The target is an endoribonuclease from Gammaproteobacteria, or possibly one domain of it: MIAKSYIEGNLKQLNRLYNDAGTQKKELYYSKLAMLELCGWIEESMDDIAIRCANRILKEGENKTFVKNNVVKPIYGFEYKVHFRKMLMQIIGLVNMEKLERSVDPRKYAQLTSTLGALKVSRNNEAHTHIKGVARTIDAPSVTLHRFYLVYEGLKDFEAELKAMNM

The starting design is an 87-residue minibinder: RRRRRRRRRDDREDRLLELLVRLFERFRFSGHGTDARSVRLSIFQDDDGHVRFILTFLFRNGNTLRLVIRFDDRAFSLLLRFRRRRR

Predicted starting complex, target first:
Amino acid sequence: MIAKSYIEGNLKQLNRLYNDAGTQKKELYYSKLAMLELCGWIEESMDDIAIRCANRILKEGENKTFVKNNVVKPIYGFEYKVHFRKMLMQIIGLVNMEKLERSVDPRKYAQLTSTLGALKVSRNNEAHTHIKGVARTIDAPSVTLHRFYLVYEGLKDFEAELKAMNM
Amino acid sequence: RRRRRRRRRDDREDRLLELLVRLFERFRFSGHGTDARSVRLSIFQDDDGHVRFILTFLFRNGNTLRLVIRFDDRAFSLLLRFRRRRR
Repeated sequence: MIAKSYIEGNLKQLNRLYNDAGTQKKELYYSKLAMLELCGWIEESMDDIAIRCANRILKEGENKTFVKNNVVKPIYGFEYKVHFRKMLMQIIGLVNMEKLERSVDPRKYAQLTSTLGALKVSRNNEAHTHIKGVARTIDAPSVTLHRFYLVYEGLKDFEAELKAMNM
Repeated sequence: RRRRRRRRRDDREDRLLELLVRLFERFRFSGHGTDARSVRLSIFQDDDGHVRFILTFLFRNGNTLRLVIRFDDRAFSLLLRFRRRRR
């Protein structure tokens, strides 16, 4: 099961620090930290789902090691198609990937893919906002916390459906 | 005069936060041949309201690096700890 408590706690605490910051610089940095923390959690969670899936369906330790080193390790990021889906389809095959995508809740799927897209945009915009005097384009930690819940529910649904498929 | 001291402390805190963000950003996005699998942030606030940030870098080979940054009323500190994975 993907972790919830540490990231939820961190994002809530960054939101409190943001609200109490007293300067625009601190507000900016707490917002950047929240977004960076969420992105890291998403990548770890996607990797964890993929590795747990492989560990459930593979018997030989050598094959489990192959997945870690050749499927999960070389793929980084949190885009749905080129990262998460790419890992999963290499583990479960395209037939099962199509079945999985039909089985997940379509509302949670749409929210997941849309939110991952919005986070990619926000991450790209972050590179422009760490320079002094640049206009603020970074979402507040409260927005990032909301996005966490949307991603969490989508990834949890993928994990549950994989387990229901005995994967 | 007290206000001037507070502004200098605030400027140092702002610089430390900027350093924290740049390090976090660099290890997540740069891909400088680092084998970093993840970077986690831990935030602790003590009873006096002093905040401590810990960045934990987990590398794909199992090694870890911890960066601790503290914000105190009178002082701040930076601590780096590297731990090799036992095999």

All structures and outcomes here are computed predictions, not assay results.

The binder's first helix lies against the target's helical surface, with L17, V21 and F24 covering a patch that includes target Y29, Y30, L33 and L36. Its first strand runs past target Y6, N10 and L14, and a loop reaches target K73. Each candidate is compared with the parent sequence, the best design so far.

Binder R60, in that loop, rests against target K73. Is the R60Y candidate predicted to bind better, worse or the same?

Prediction: Better, and R60Y is carried forward. Y60 keeps the contact, and binder D10 gains a salt bridge to target K26. Tyrosine probably helps by packing against the lysine without bringing a like charge.

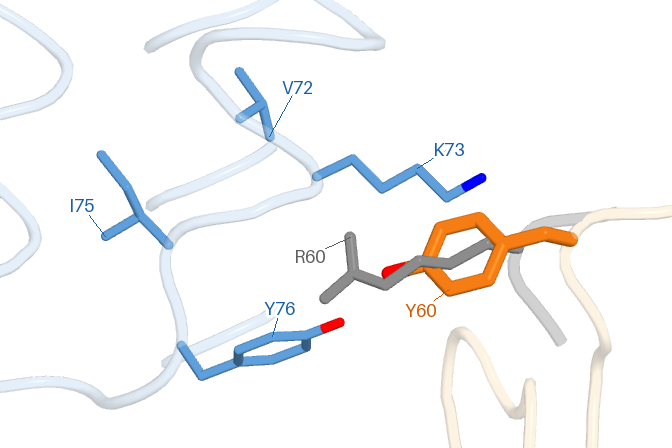
R60Y beside target K73 and Y76, with the old side chain gray, the new one orange and target residues blue. These views use one predicted model apiece and draw its polar contacts as dashes; a bond that most other predictions lack is treated as absent in the text.

Binder R28 lies on target L36 and G40. Suppose R28F were present: would the modelled binder be poorer?

Prediction: No, about as good as before, so the parent sequence stays. The ring also reaches target C39 and E43, but broader contact brings no clear gain.

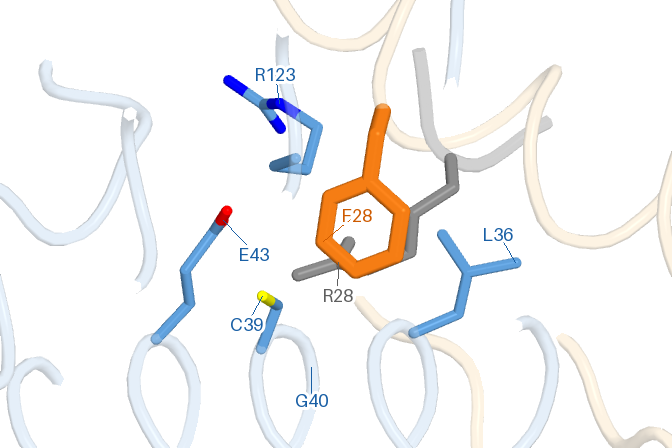
R28F with target L36, C39, G40 and E43.

Binder E25 touches target L36 and forms a salt bridge with target K32. Does E25K make the binder stickier in the model?

Prediction: No, about equally sticky, and it is not kept. The lysine pairs with target E126 instead. With both charges nearby, one salt bridge seems simply to replace another.

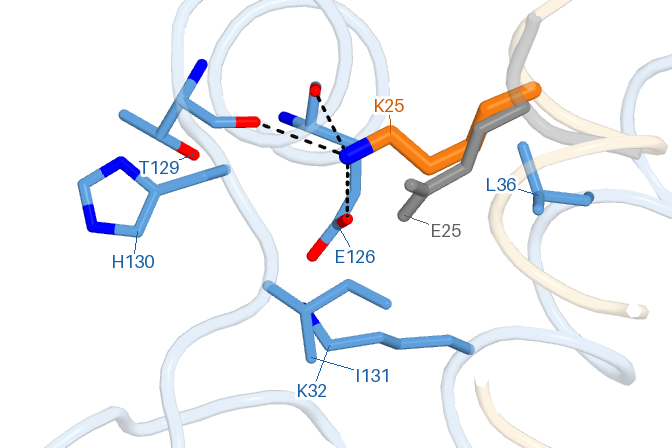
E25K with target K32, L36 and E126.

Binder L17 nestles among target K26, Y29 and Y30. After L17T, how well is the binder expected to bind?

Prediction: Probably less well, so leucine stays. Threonine reaches only target Y29, and binder D10 loses its salt bridge. The shorter, more polar side chain likely leaves this largely nonpolar patch underfilled.

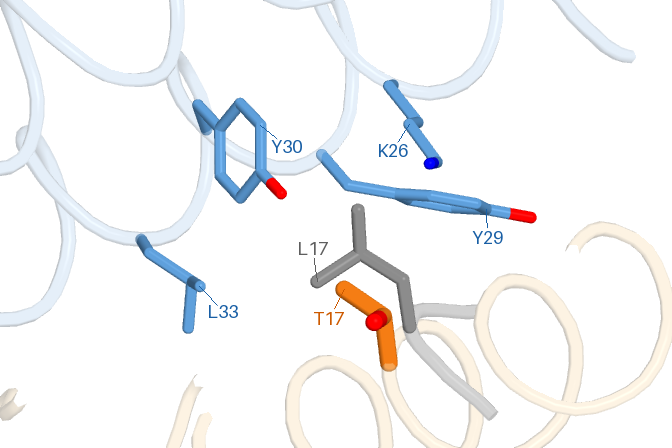
L17T with target K26, Y29 and Y30.

Binder D14 leans on target K25. In the computational model, does D14E tighten or loosen the complex?

Prediction: It tightens the complex, and D14E joins the parent sequence. Glutamate keeps that contact and hydrogen-bonds to target T23, which its extra methylene probably brings within reach.

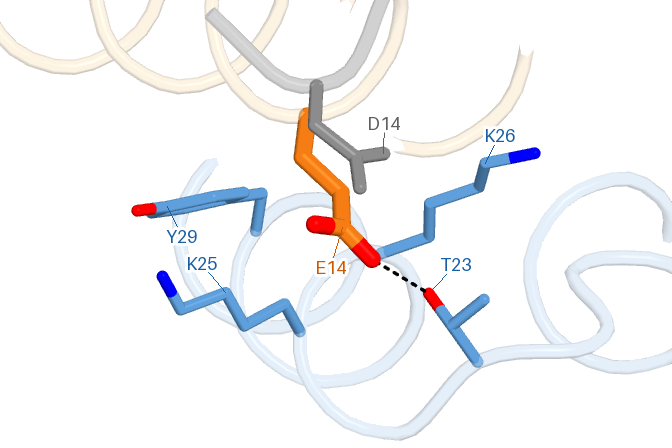
D14E with target T23, K25 and K26.

Binder L17 still sits against target K26, Y29 and Y30. Is the L17D candidate predicted to bind better, worse or the same?

Prediction: Worse, and it is dropped. The binder shifts, and D17 finds a salt bridge to target K25 and a hydrogen bond to target Y29, while binder D10 and E13 lose their bridges to target K26. As with threonine, polarity appears a poor substitute for leucine's bulk.

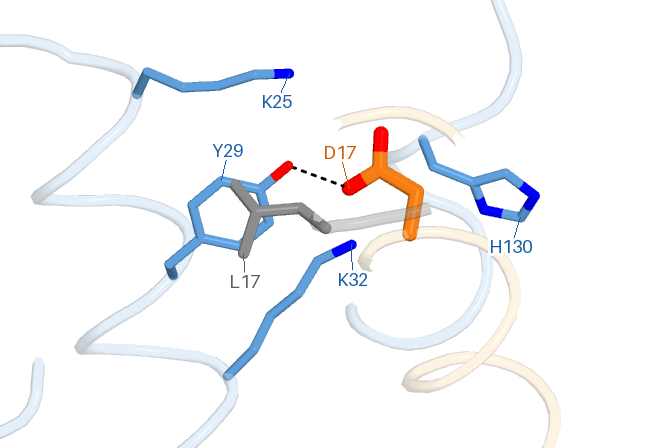
L17D with target K25, Y29 and H130, the old binder overlaid on the new pose.

Binder R28 meets target G40 and E43, R37 grazes target D48, F44 has no lasting contact, and Y60 touches target K73. Suppose R28Q, R37V, F44Y and Y60D were present: would the modelled binder be poorer?

Prediction: No, about as good, and none is kept. Q28 hydrogen-bonds to target R123 and the backbone of target L36, and D60 forms a salt bridge with target K73. V37 and Y44 make no stable contact. Gains and losses may cancel.

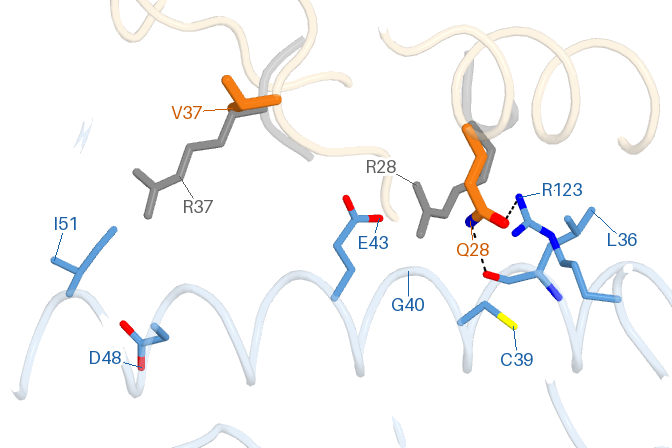
R28Q and R37V with target L36, E43, D48 and R123.

Binder F29 lies against target L36 and R123. Does F29D make the binder stickier in the model?

Prediction: No, about equally sticky, so the parent sequence stands. Aspartate holds no steady contact, suggesting that the ring contributes little, though a new hydrogen bond from binder R28 to the backbone of target L36 may compensate.

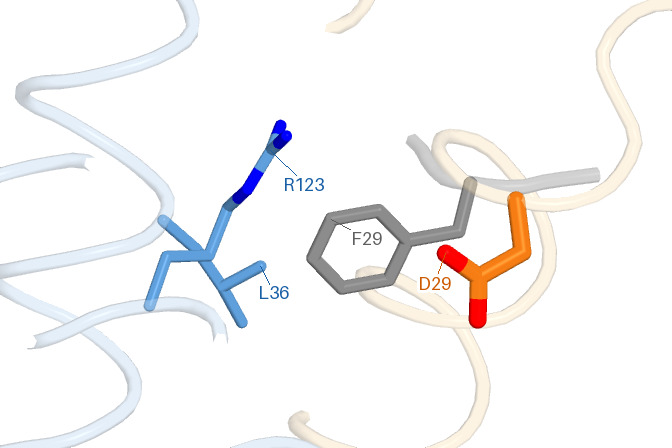
F29D with target L36 and R123.

Binder D10 and E14 engage target T23, K25 and K26, while binder F24 and F29 cover target L36, E37 and R123. After D10E, E14F, F24Y and F29E, how well is the binder expected to bind?

Prediction: Probably less well, and the set is discarded. F14 lies on target K25 and Y29, and Y24 hydrogen-bonds to target E37, but E10 and E29 lack stable partners. Losing the polar links to target T23 and K26 may matter, though no single mutation can be blamed.

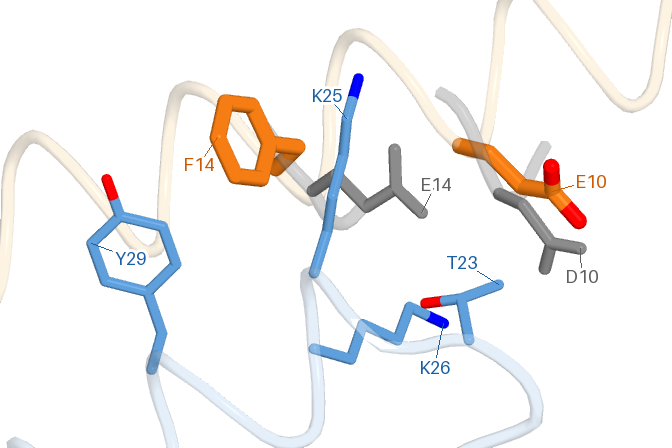
E14F and D10E with target T23, K25, K26 and Y29.

Binder E25 touches target L36 near target E126. Binder L41 packs against target L14, its backbone hydrogen-bonded to target N10 and E37. In the model, do E25S and L41A tighten or loosen the complex?

Prediction: They loosen it greatly and are dropped. S25 only brushes target L36. A41 keeps the backbone bonds but loses target L14, and binder F53 slips off target L17 and Y30. A cavity left by leucine is a plausible cause, but neither mutation is tested alone.

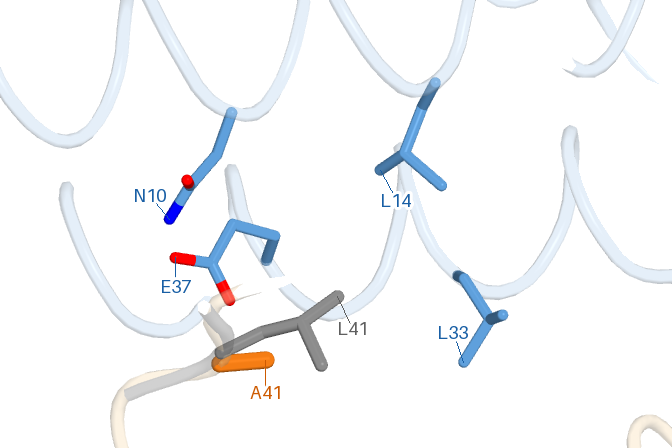
L41A with target N10, L14, L33 and E37.

Binder G31, in the first helix, has no lasting target contact. Is the G31A candidate predicted to bind better, worse or the same?

Prediction: About the same, so glycine stays. Alanine generally suits helices, but it makes no steady contact here either.

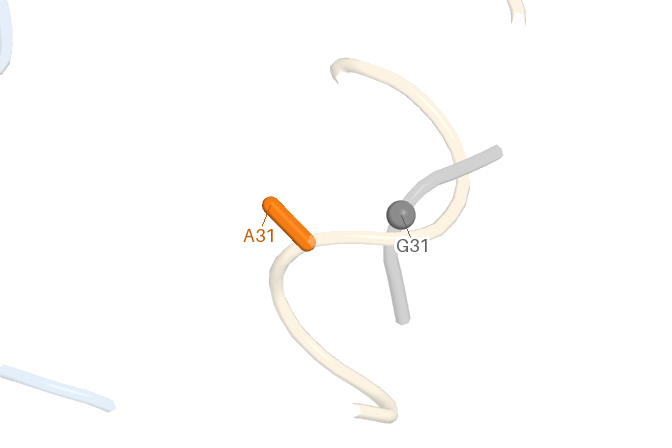
G31A, with no target residue close enough to draw.

Binder R28 meets target G40 and E43, F29 covers target L36 and R123, and R37 and S42 graze target D48 and N10, respectively. Suppose R28Q, F29D, R37K and S42D were present: would the modelled binder be poorer?

Prediction: No, a better one, and all are carried forward. Q28 hydrogen-bonds to target R123 and the backbone of target L36, and binder D29 and E25 form salt bridges with that arginine. D42 and the backbone of binder I43 hydrogen-bond to target N10, while K37 has no stable partner. Removing the neighbouring binder arginine may let D29 engage as it did not alone, but the credit cannot be divided.

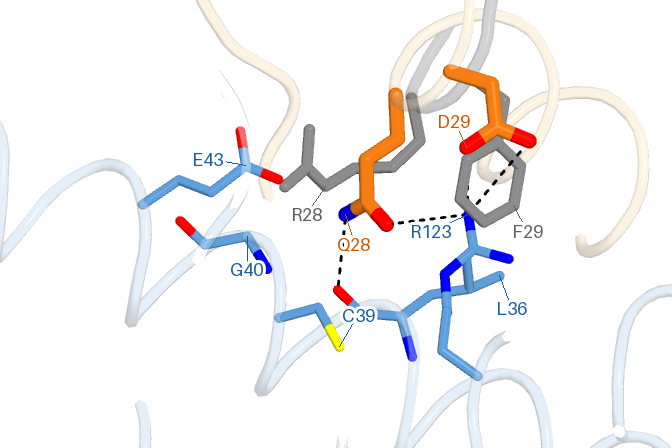
R28Q and F29D with target L36, E43 and R123.

Binder F24 covers target L36 and E37, and binder H32 touches target Y76. Do F24M and H32R make the binder stickier in the model?

Prediction: No, about equally sticky, and neither is kept. Methionine retains only target L36, and arginine leaves target Y76. The lost contacts apparently cost little.

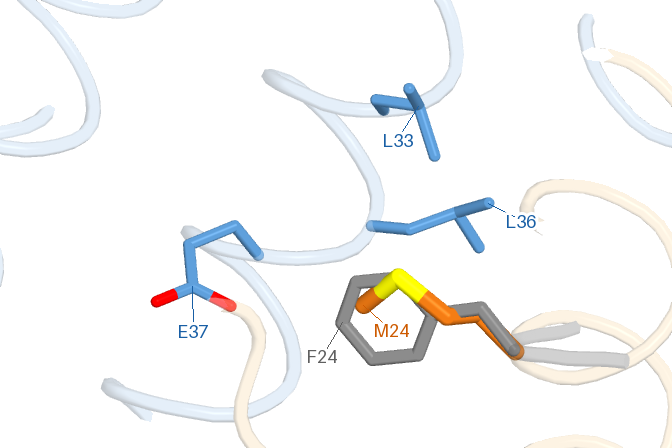
F24M with target L33, L36 and E37.

Binder V39, on the first strand, just brushes target E44. After V39T, how well is the binder expected to bind?

Prediction: Probably about as well, so valine stays. The similarly shaped threonine makes no lasting contact. Elsewhere, a new salt bridge from binder D35 to target K73 may offset bonds lost at target N10 and R123.

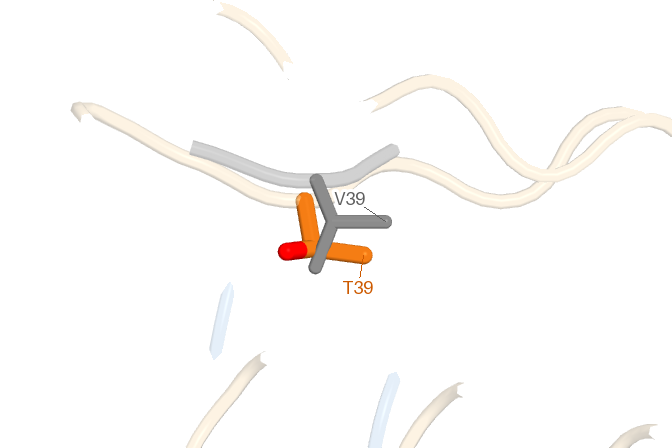
V39T, with no target residue near enough to show.

Binder D10 touches target T23 and pairs with target K26, S38 and D42 hydrogen-bond to target E44 and N10, respectively, and L58 has no steady contact. In the model, do D10E, S38T, D42S and L58N tighten or loosen the complex?

Prediction: Neither, so the parent sequence stands. E10 keeps the salt bridge, T38 rests against target E44, S42 only grazes target N10, and N58 stays unengaged. The lost hydrogen bonds seem dispensable in this combination.

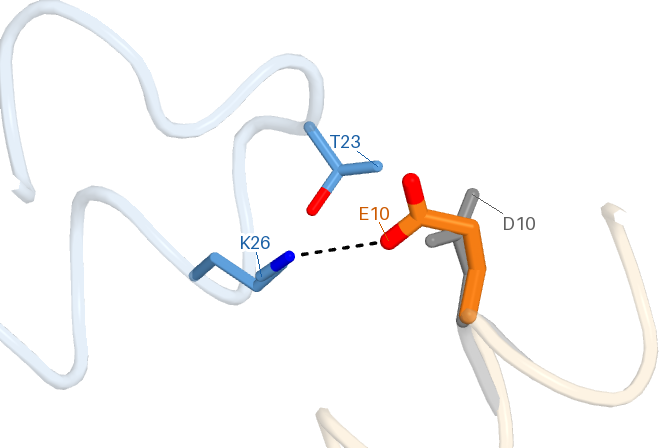
D10E with target T23 and K26.

Binder H32 touches target Y76. Binder I43 packs against target Q13 and L14, its backbone bonded to target N10. Is the candidate with H32E and I43V predicted to bind better, worse or the same?

Prediction: Better, and both are kept. The new residues retain the old contacts, so these do not explain the gain. The smaller valine may let the strand settle, since binder L41 regains target L14, but neither mutation is isolated.

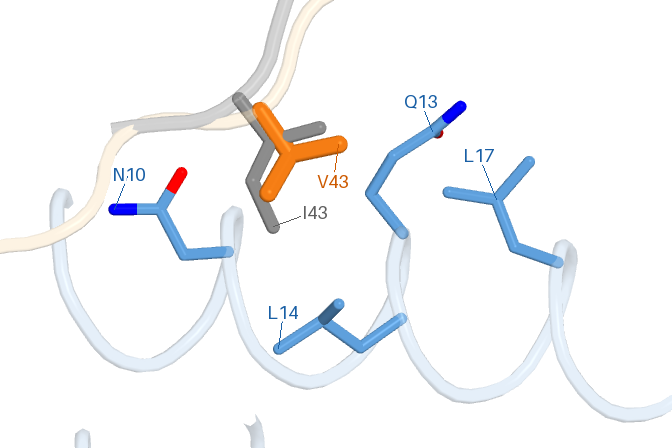
I43V with target N10, Q13, L14 and L17.

This candidate is the best overall, with a confidently modelled interface and far better predicted binding than the start. It carries D14E, R28Q, F29D, H32E, R37K, S42D, I43V and R60Y.

Its sequence is: RRRRRRRRRDDREERLLELLVRLFERFQDSGEGTDAKSVRLDVFQDDDGHVRFILTFLFYNGNTLRLVIRFDDRAFSLLLRFRRRRR

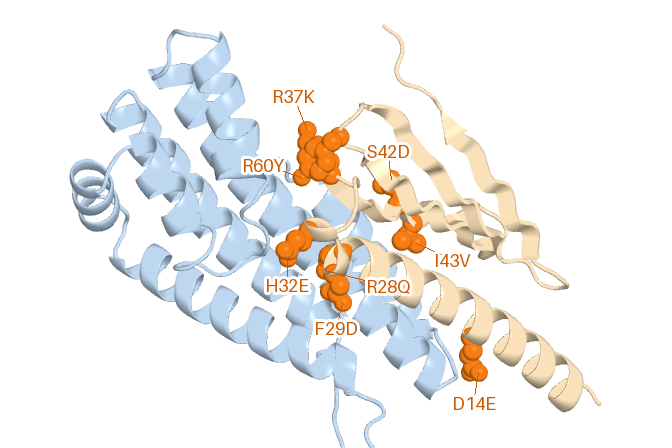
The final complex, with the target pale blue, the binder pale orange and side chains that differ from the start as orange spheres.

The predictions favor a nonpolar centre: binder L17, V21 and F24 over target Y29, Y30, L33 and L36, and binder L41, V43, V51 and F53 around target L14 and L17. The strand's backbone bonds to target N10 and E37, while binder R40 meets target Y6 and E44.

Around that centre, they favor acidic residues at binder positions 10, 13 and 14, facing target T23, K25 and K26, with glutamate preferred to aspartate at 14. Binder Q28 with D29 suits target R123, at least within the combination tried, and tyrosine beats arginine beside target K73. Avoid small polar or charged residues at binder 17, and avoid shrinking binder 25 and 41 together. An added contact alone is no guarantee of better predicted binding.